Substitutions in a minibinder against a TetR/AcrR family regulator domain

The binder covered a largely helical, hydrophobic surface, edged with polar and charged side chains, on the TetR/AcrR family transcriptional regulator C-terminal domain-containing protein of Phascolarctobacterium faecium. All structures and binding outcomes described here came from computational prediction, and none was measured.

Target sequence: MSQRFFKSNARILAMLLGQNGDPRFVHKMKNHIRKVLIQNLQLTTQQITPQLQLLIEFIINGHLQVLVYCYEHDSPLSPLDFWLKLRSFIDQPALLAAMTAKSDKSP

Starting design: SSKEEIKKFIKENGLSPKEVAKLIAEFIKHFLATILLTSFGDFFKDPGFGFPSPSPSFSPDAFLFFIAFFELDEDFEDFEDYFEDFLD

The predicted pose of the binder on its target:
Amino acid sequence: MSQRFFKSNARILAMLLGQNGDPRFVHKMKNHIRKVLIQNLQLTTQQITPQLQLLIEFIINGHLQVLVYCYEHDSPLSPLDFWLKLRSFIDQPALLAAMTAKSDKSP
Amino acid sequence: SSKEEIKKFIKENGLSPKEVAKLIAEFIKHFLATILLTSFGDFFKDPGFGFPSPSPSFSPDAFLFFIAFFELDEDFEDFEDYFEDFLD
Repeated sequence: MSQRFFKSNARILAMLLGQNGDPRFVHKMKNHIRKVLIQNLQLTTQQITPQLQLLIEFIINGHLQVLVYCYEHDSPLSPLDFWLKLRSFIDQPALLAAMTAKSDKSP
Repeated sequence: SSKEEIKKFIKENGLSPKEVAKLIAEFIKHFLATILLTSFGDFFKDPGFGFPSPSPSFSPDAFLFFIAFFELDEDFEDFEDYFEDFLD
């Protein structure tokens, strides 16, 4: 389903996201995605640290650019397959705990 | 001109602003589900939700279940308004 959905509906999105696209659409899409991600993580305001914000930006922009790259280059690997493979090398609980921790200024 | 190429493609496929907005909303749901599953999946192993373990035995059913978790009604209107402007 996700591969079939991506292939049948991706052209309009890829055109909007690519080099000939519309930056206002990209900004609107990123803002929506960011809002929903933060809501689903159920974090306190204190846990939304500068480093967590950078991680979220990295993740959102990485997913968008991998999507665009795969469309523009007819990649044999789907974005989902790539991100699942990358996930297998990451300790997600440790990463999120590190990114939501307050800065420690101890000597 | 690149904006005109996008407009032409949408019109040639017979899509209204509402139909384009619906397609985009469905794609955003899939995109969000992909991010949450692949980058944050270990935080959704709540027994109350019944999520299967996403690694190493990823399941298409877990992905579809995760997609159904989202509601986009509020943002659908916002994208429809964008495409009304864009296609005008």

The 88-residue binder laid its second helix across the target's Ile33, Leu37, Ile59 and His63, with its backbone hydrogen-bonded to the target's Arg87 and Gln92. Its first helix lay near the target's Met15 and its fourth near Phe25. Each mutant carried substitutions in the binder and was compared with the parent, the best design up to that point.

The first mutant, serine 2 to leucine with leucine 23 to histidine, was predicted to bind about as well as the starting design. Leu2 exchanged a hydrogen bond to the backbone of the target's Asn20 for packing on Met15, Leu16 and Gly21. His23 met the target's Phe5 instead of Asn9. The starting design remained the parent.

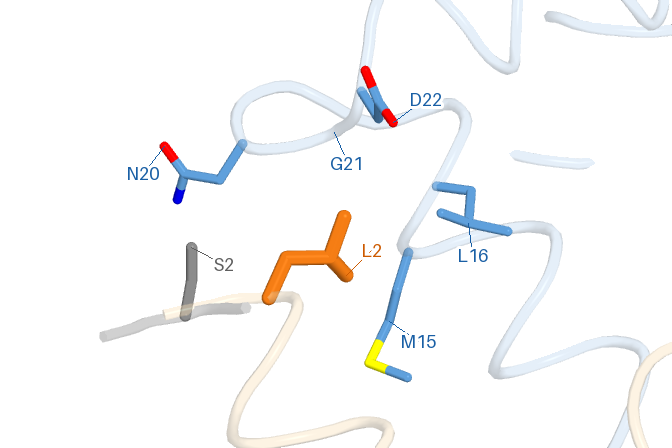
Serine 2 to leucine near the target's Met15, Leu16 and Asn20, with the old binder overlaid on the new pose, the old side chain gray, the new one orange and target residues blue. In every panel, a dashed line is a polar contact in that particular model; some don't hold up in repeat predictions, and the text doesn't count them.

Isoleucine 10 to leucine with histidine 30 to isoleucine left the modelled interface no better or worse. Ile30 reached the target's Ser2, Phe5 and Phe6, where histidine had made no steady contact, but Leu10 only grazed the target's Ile12. Neither substitution was kept.

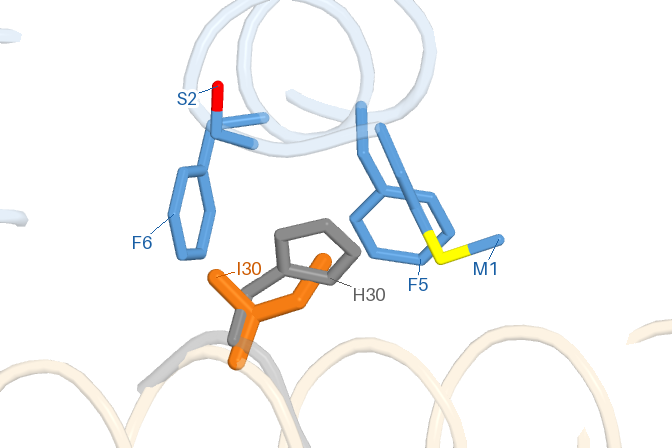
Histidine 30 to isoleucine beside the target's Ser2, Phe5 and Phe6.

With threonine 38 to tyrosine and serine 39 to asparagine, predicted binding was about the same, and the parent stood. Tyr38 stayed against the target's Trp83 and traded Leu84 for Leu80. Asn39 lost a backbone hydrogen bond to the target's Gln92 but formed a hydrogen bond with His63, so the exchanges may have balanced.

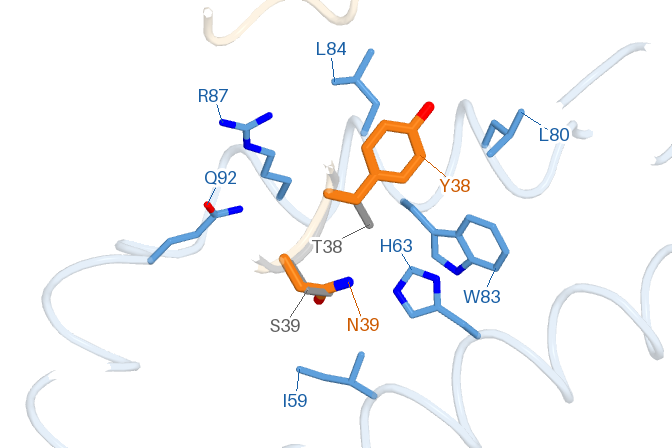
Threonine 38 to tyrosine and serine 39 to asparagine among the target's His63, Trp83 and Gln92.

Aspartate 42 to glutamate and phenylalanine 70 to leucine made little difference to predicted binding and were not retained. The longer Glu42 lost the salt bridge to the target's Arg87 and the backbone hydrogen bond to Gln92. Leu70 drew away from the target's Val36 and Asn40. New packing elsewhere, on the target's Ile59 and Leu96, may have compensated.

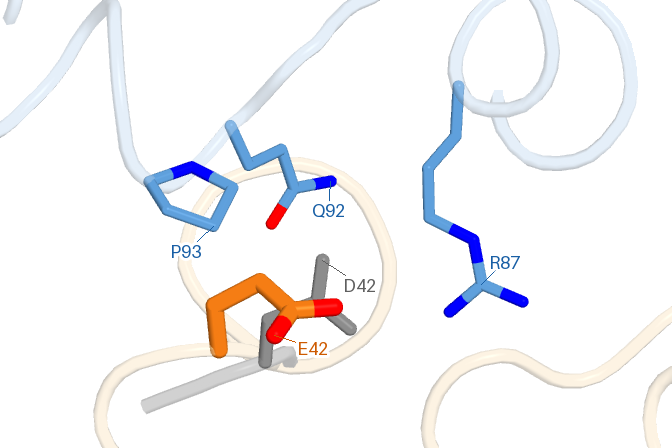
Aspartate 42 to glutamate near the target's Arg87, Gln92 and Pro93.

A mutant combining leucine 36 to glutamine, phenylalanine 43 to methionine and proline 54 to tyrosine was about as likely to bind as the parent, by the model, and did not replace it. Gln36 loosened from the target's Leu37 and Asn40, and Tyr54 left Arg87. Met43 preserved the packing on the target's Gln92, Pro93 and Leu96, suggesting that this patch did not require a ring.

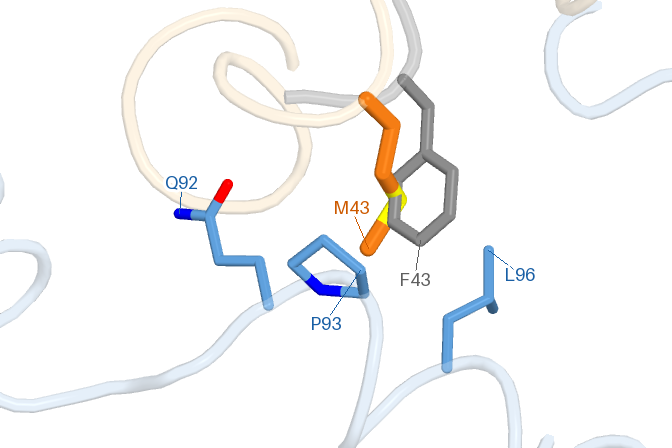
Phenylalanine 43 to methionine against the target's Gln92, Pro93 and Leu96.

Phenylalanine 27 to tyrosine, phenylalanine 40 to tyrosine and phenylalanine 79 to methionine gave a mutant that was predicted to bind worse and was dropped. Tyr27 shifted from the target's Phe6 to Ala10, Tyr40 added contact with Leu96, and Met79 lost Lys28. The binder's Asp42 also let go of the target's Gln92. Placing hydroxyl groups among nonpolar side chains may have been costly, although no substitution was tested alone.

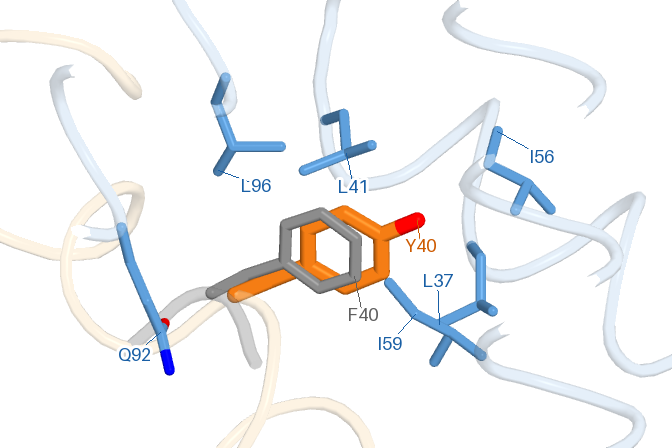
Phenylalanine 40 to tyrosine among the target's Leu37, Leu41, Ile59 and Leu96.

Predicted binding held level with leucine 64 to isoleucine and phenylalanine 79 to aspartate, so the parent was unchanged. Ile64 gained contact with the target's Leu80. Asp79 replaced packing on the target's Phe25 and Lys28 with a salt bridge to that lysine, suggesting that this site could accept either kind of interaction.

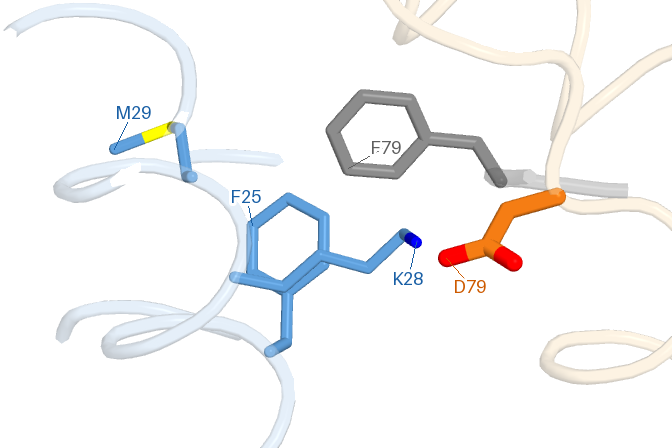
Phenylalanine 79 to aspartate beside the target's Phe25 and Lys28.

Isoleucine 28 to leucine with isoleucine 35 to leucine also had little effect on predicted binding and was set aside. Leu28 extended from the target's Met29 to His32 and Ile33, while Leu35 added Ile59 and Ile60 to its contacts with the target's Leu37 and His63. The wider packing brought no evident advantage.

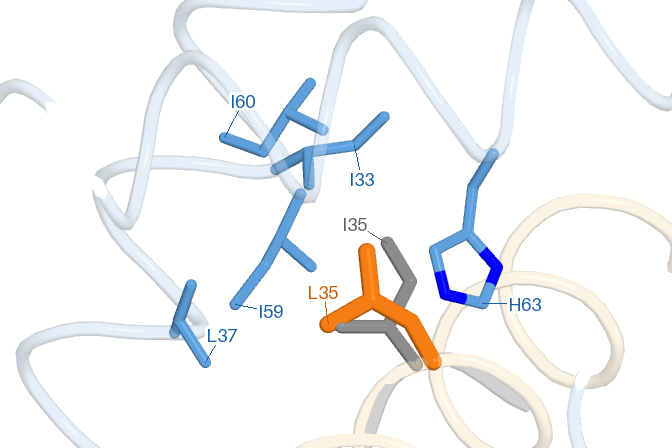
Isoleucine 35 to leucine among the target's Leu37, Ile59, Ile60 and His63.

With isoleucine 35 to tyrosine and proline 54 to aspartate, the mutant was far less likely to bind, by the model, and was discarded. It could not be placed reliably on the target, so its contacts were unknown. Tyrosine was plausibly too bulky for the site by the target's His63 that had accepted isoleucine and leucine, though Asp54 may have contributed.

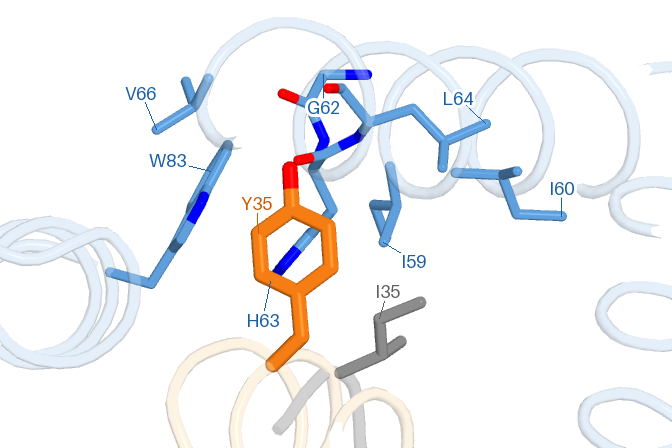
Isoleucine 35 to tyrosine, overlaid on the parent's pose, near the target's Ile59, His63 and Trp83.

Leucine 23 to isoleucine together with phenylalanine 43 to isoleucine improved the modelled interface, and this mutant became the parent. Ile23 kept the target's Asn9 and added Ile12 and Leu13, while Ile43 held the same partners as phenylalanine. Compact, branched side chains may have seated the second helix better, but the credit could not be divided.

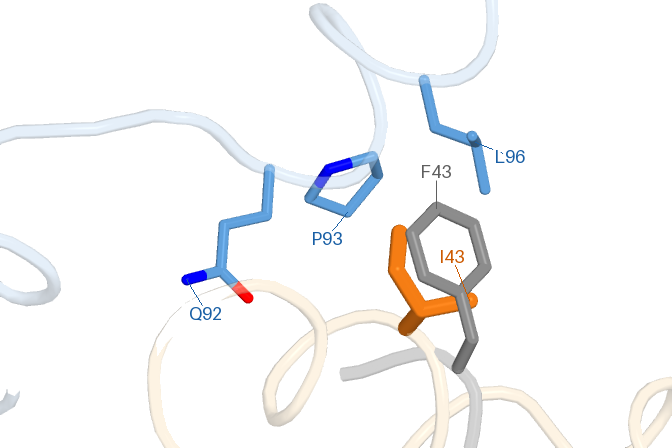
Phenylalanine 43 to isoleucine against the target's Gln92, Pro93 and Leu96.

The mutant with leucine 32 to valine and phenylalanine 79 to methionine was predicted to bind better and became the parent in turn. Val32 still touched the target's Ile33, Val36 and Leu37, and Met79 kept Phe25, Lys28, Met29 and His32. The smaller valine may have eased the fit, as the binder's Ile28 now reached the target's Ile33. Met79 had also appeared in a mutant predicted to bind worse, so its own value was uncertain.

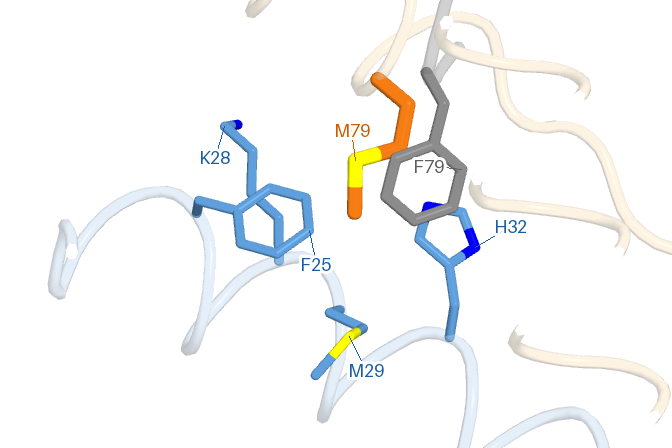
Phenylalanine 79 to methionine beside the target's Phe25, Lys28, Met29 and His32.

On introducing isoleucine 28 to methionine and phenylalanine 70 to leucine, the modelled interface deteriorated, and neither was kept. Met28 added contact with the target's His32, but Leu70 scarcely reached Asn40, and the binder's Glu74 lost the target's His32 and Lys35. Leu70 had been tolerated in an earlier design, which pointed tentatively to Met28.

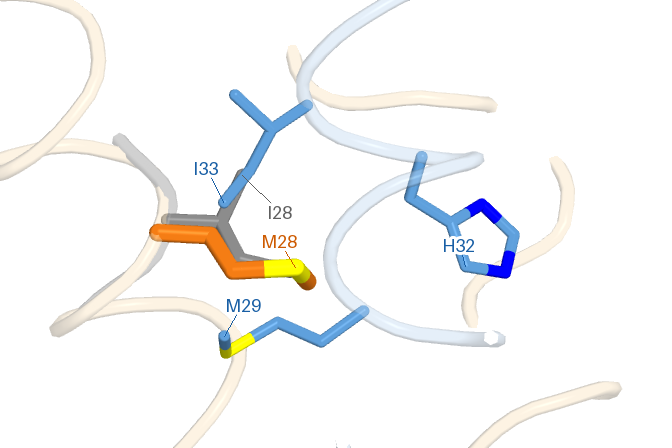
Isoleucine 28 to methionine near the target's Met29, His32 and Ile33.

Isoleucine 23 to methionine with aspartate 78 to tryptophan was predicted to bind worse, leaving the parent in place. Met23 added a backbone hydrogen bond to the target's Asn9. Trp78 gave up a hydrogen bond to the target's His32 to lie on Phe25, Lys28 and Met29. The large ring may have displaced neighbors, since the binder's Ile24 and Phe27 lost the target's Phe25 and Met29, respectively.

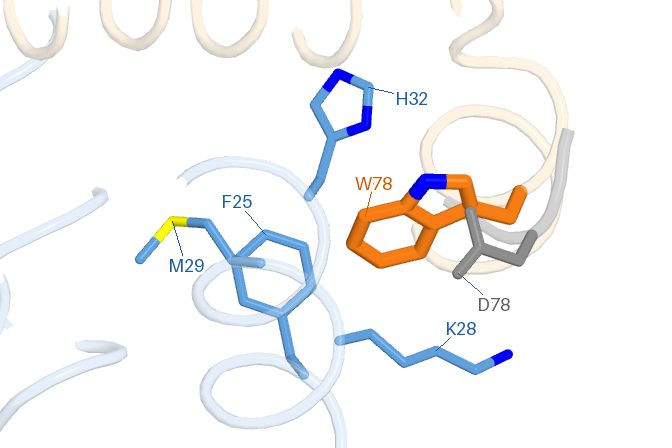
Aspartate 78 to tryptophan among the target's Phe25, Lys28, Met29 and His32.

Leucine 37 to tyrosine, serine 39 to tryptophan and serine 57 to glutamate left predicted binding about where it was and were not adopted. Tyr37 added packing on the target's Arg87, and Trp39 reached Ile90, Leu95 and His63, while Glu57 made no steady contact. These gains may have been offset by the backbone hydrogen bonds to the target's Gln92 lost at binder positions 39 and 40.

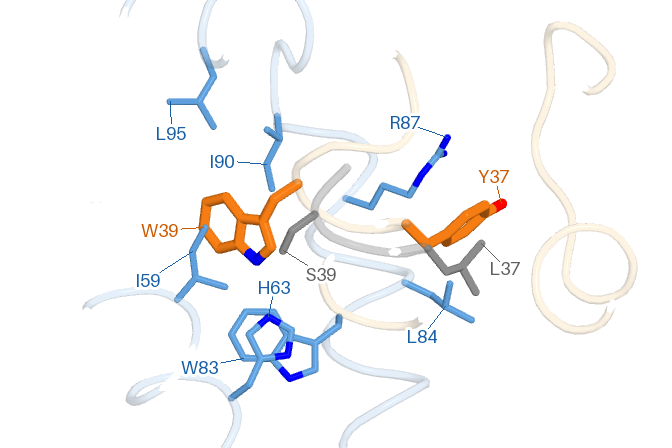
Serine 39 to tryptophan and leucine 37 to tyrosine near the target's His63, Leu84, Arg87 and Ile90.

The model found no clear change in the likelihood of binding with phenylalanine 9 to tryptophan, proline 54 to glutamine and aspartate 85 to valine. Trp9 added the target's Asn9 to its contact with Ile12, Gln54 had no lasting partner, and Val85 gave up a salt bridge to the target's Arg24. The parent was retained.

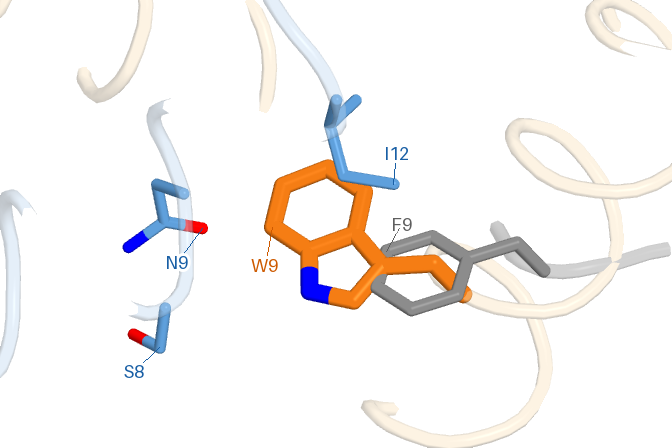
Phenylalanine 9 to tryptophan beside the target's Asn9 and Ile12.

Leucine 37 to tyrosine, serine 57 to glutamate and aspartate 75 to valine produced a mutant that was more likely to bind, by the model, and it became the parent. Tyr37 spanned the target's Leu80 and Leu84 and kept the backbone hydrogen bond to Arg87. Val75 packed on the target's His32, which aspartate had only brushed, and Glu57 again had no steady partner. Because Tyr37 and Glu57 had given no gain alongside Trp39, either Val75 helped or Trp39 had masked their benefit.

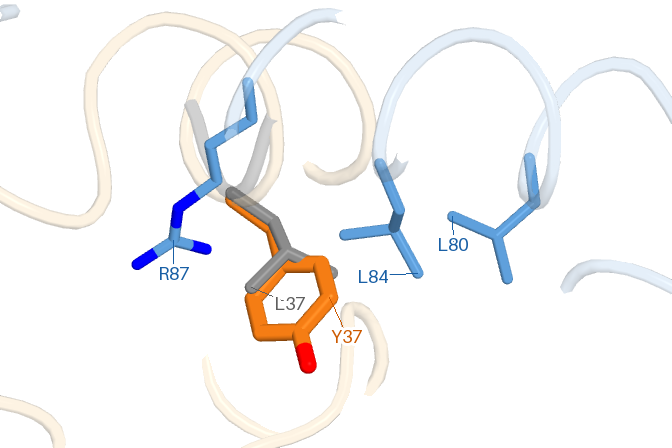
Leucine 37 to tyrosine against the target's Leu80, Leu84 and Arg87.

With valine 32 to phenylalanine and valine 75 to tyrosine, the modelled interface deteriorated sharply, and the mutant was rejected. Both rings touched the same target residues as the valines, but the binder's Phe27 lost the target's Leu64 and its Ile28 lost Ile33. The added bulk may have pushed the helices apart, consistent with the earlier gain when position 32 was made smaller.

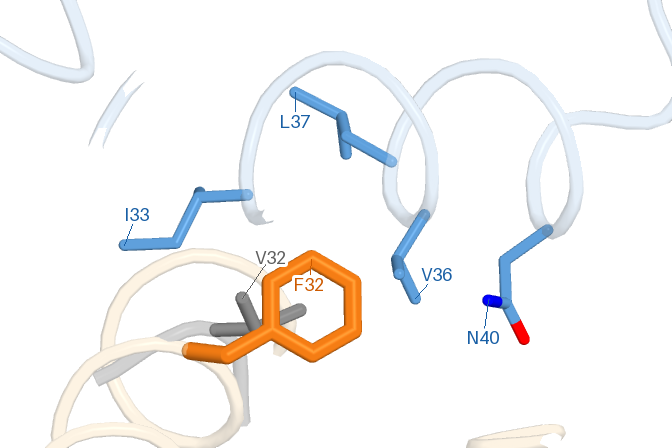
Valine 32 to phenylalanine against the target's Ile33, Val36 and Leu37.

The best design overall carried Ile23, Val32, Tyr37, Ile43, Glu57, Val75 and Met79. It was predicted to bind far better than the starting design, with a confidently modelled interface.

Final design: SSKEEIKKFIKENGLSPKEVAKIIAEFIKHFVATILYTSFGDIFKDPGFGFPSPSPEFSPDAFLFFIAFFELDEVFEDMEDYFEDFLD

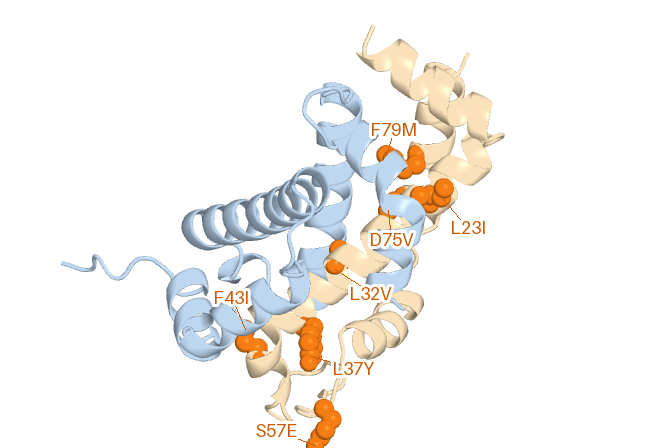
The final complex, with the target pale blue, the binder pale orange and side chains that differ from the start shown as orange spheres.

The predictions favored a closely fitted hydrophobic face on the binder's second helix. Phe27 and Phe31 supplied rings against the target's Leu64 and its neighbors, while Ile28, Val32 and Ile35 supplied compact aliphatic side chains along the target's Met29, Ile33, Leu37 and Ile59. Isoleucine suited binder positions 23 and 43, and tyrosine fitted at 37 over the target's Leu80 and Leu84. Binder residues 37 to 42 made backbone hydrogen bonds to the target's Arg87 and Gln92. On the fourth helix, Val75 and Asp78 met the target's His32, and Met79, Tyr82 and Phe83 covered Phe25.

The predictions disfavored mutants with aromatic side chains at binder positions 32 and 75 or at 35 most strongly. They also disfavored those with tryptophan at 78, methionine at 23 or 28, or tyrosines at 27 and 40, although each substitution was tested only in combination. Overall, they favored side chains sized to their sites over those that simply touched more of the target.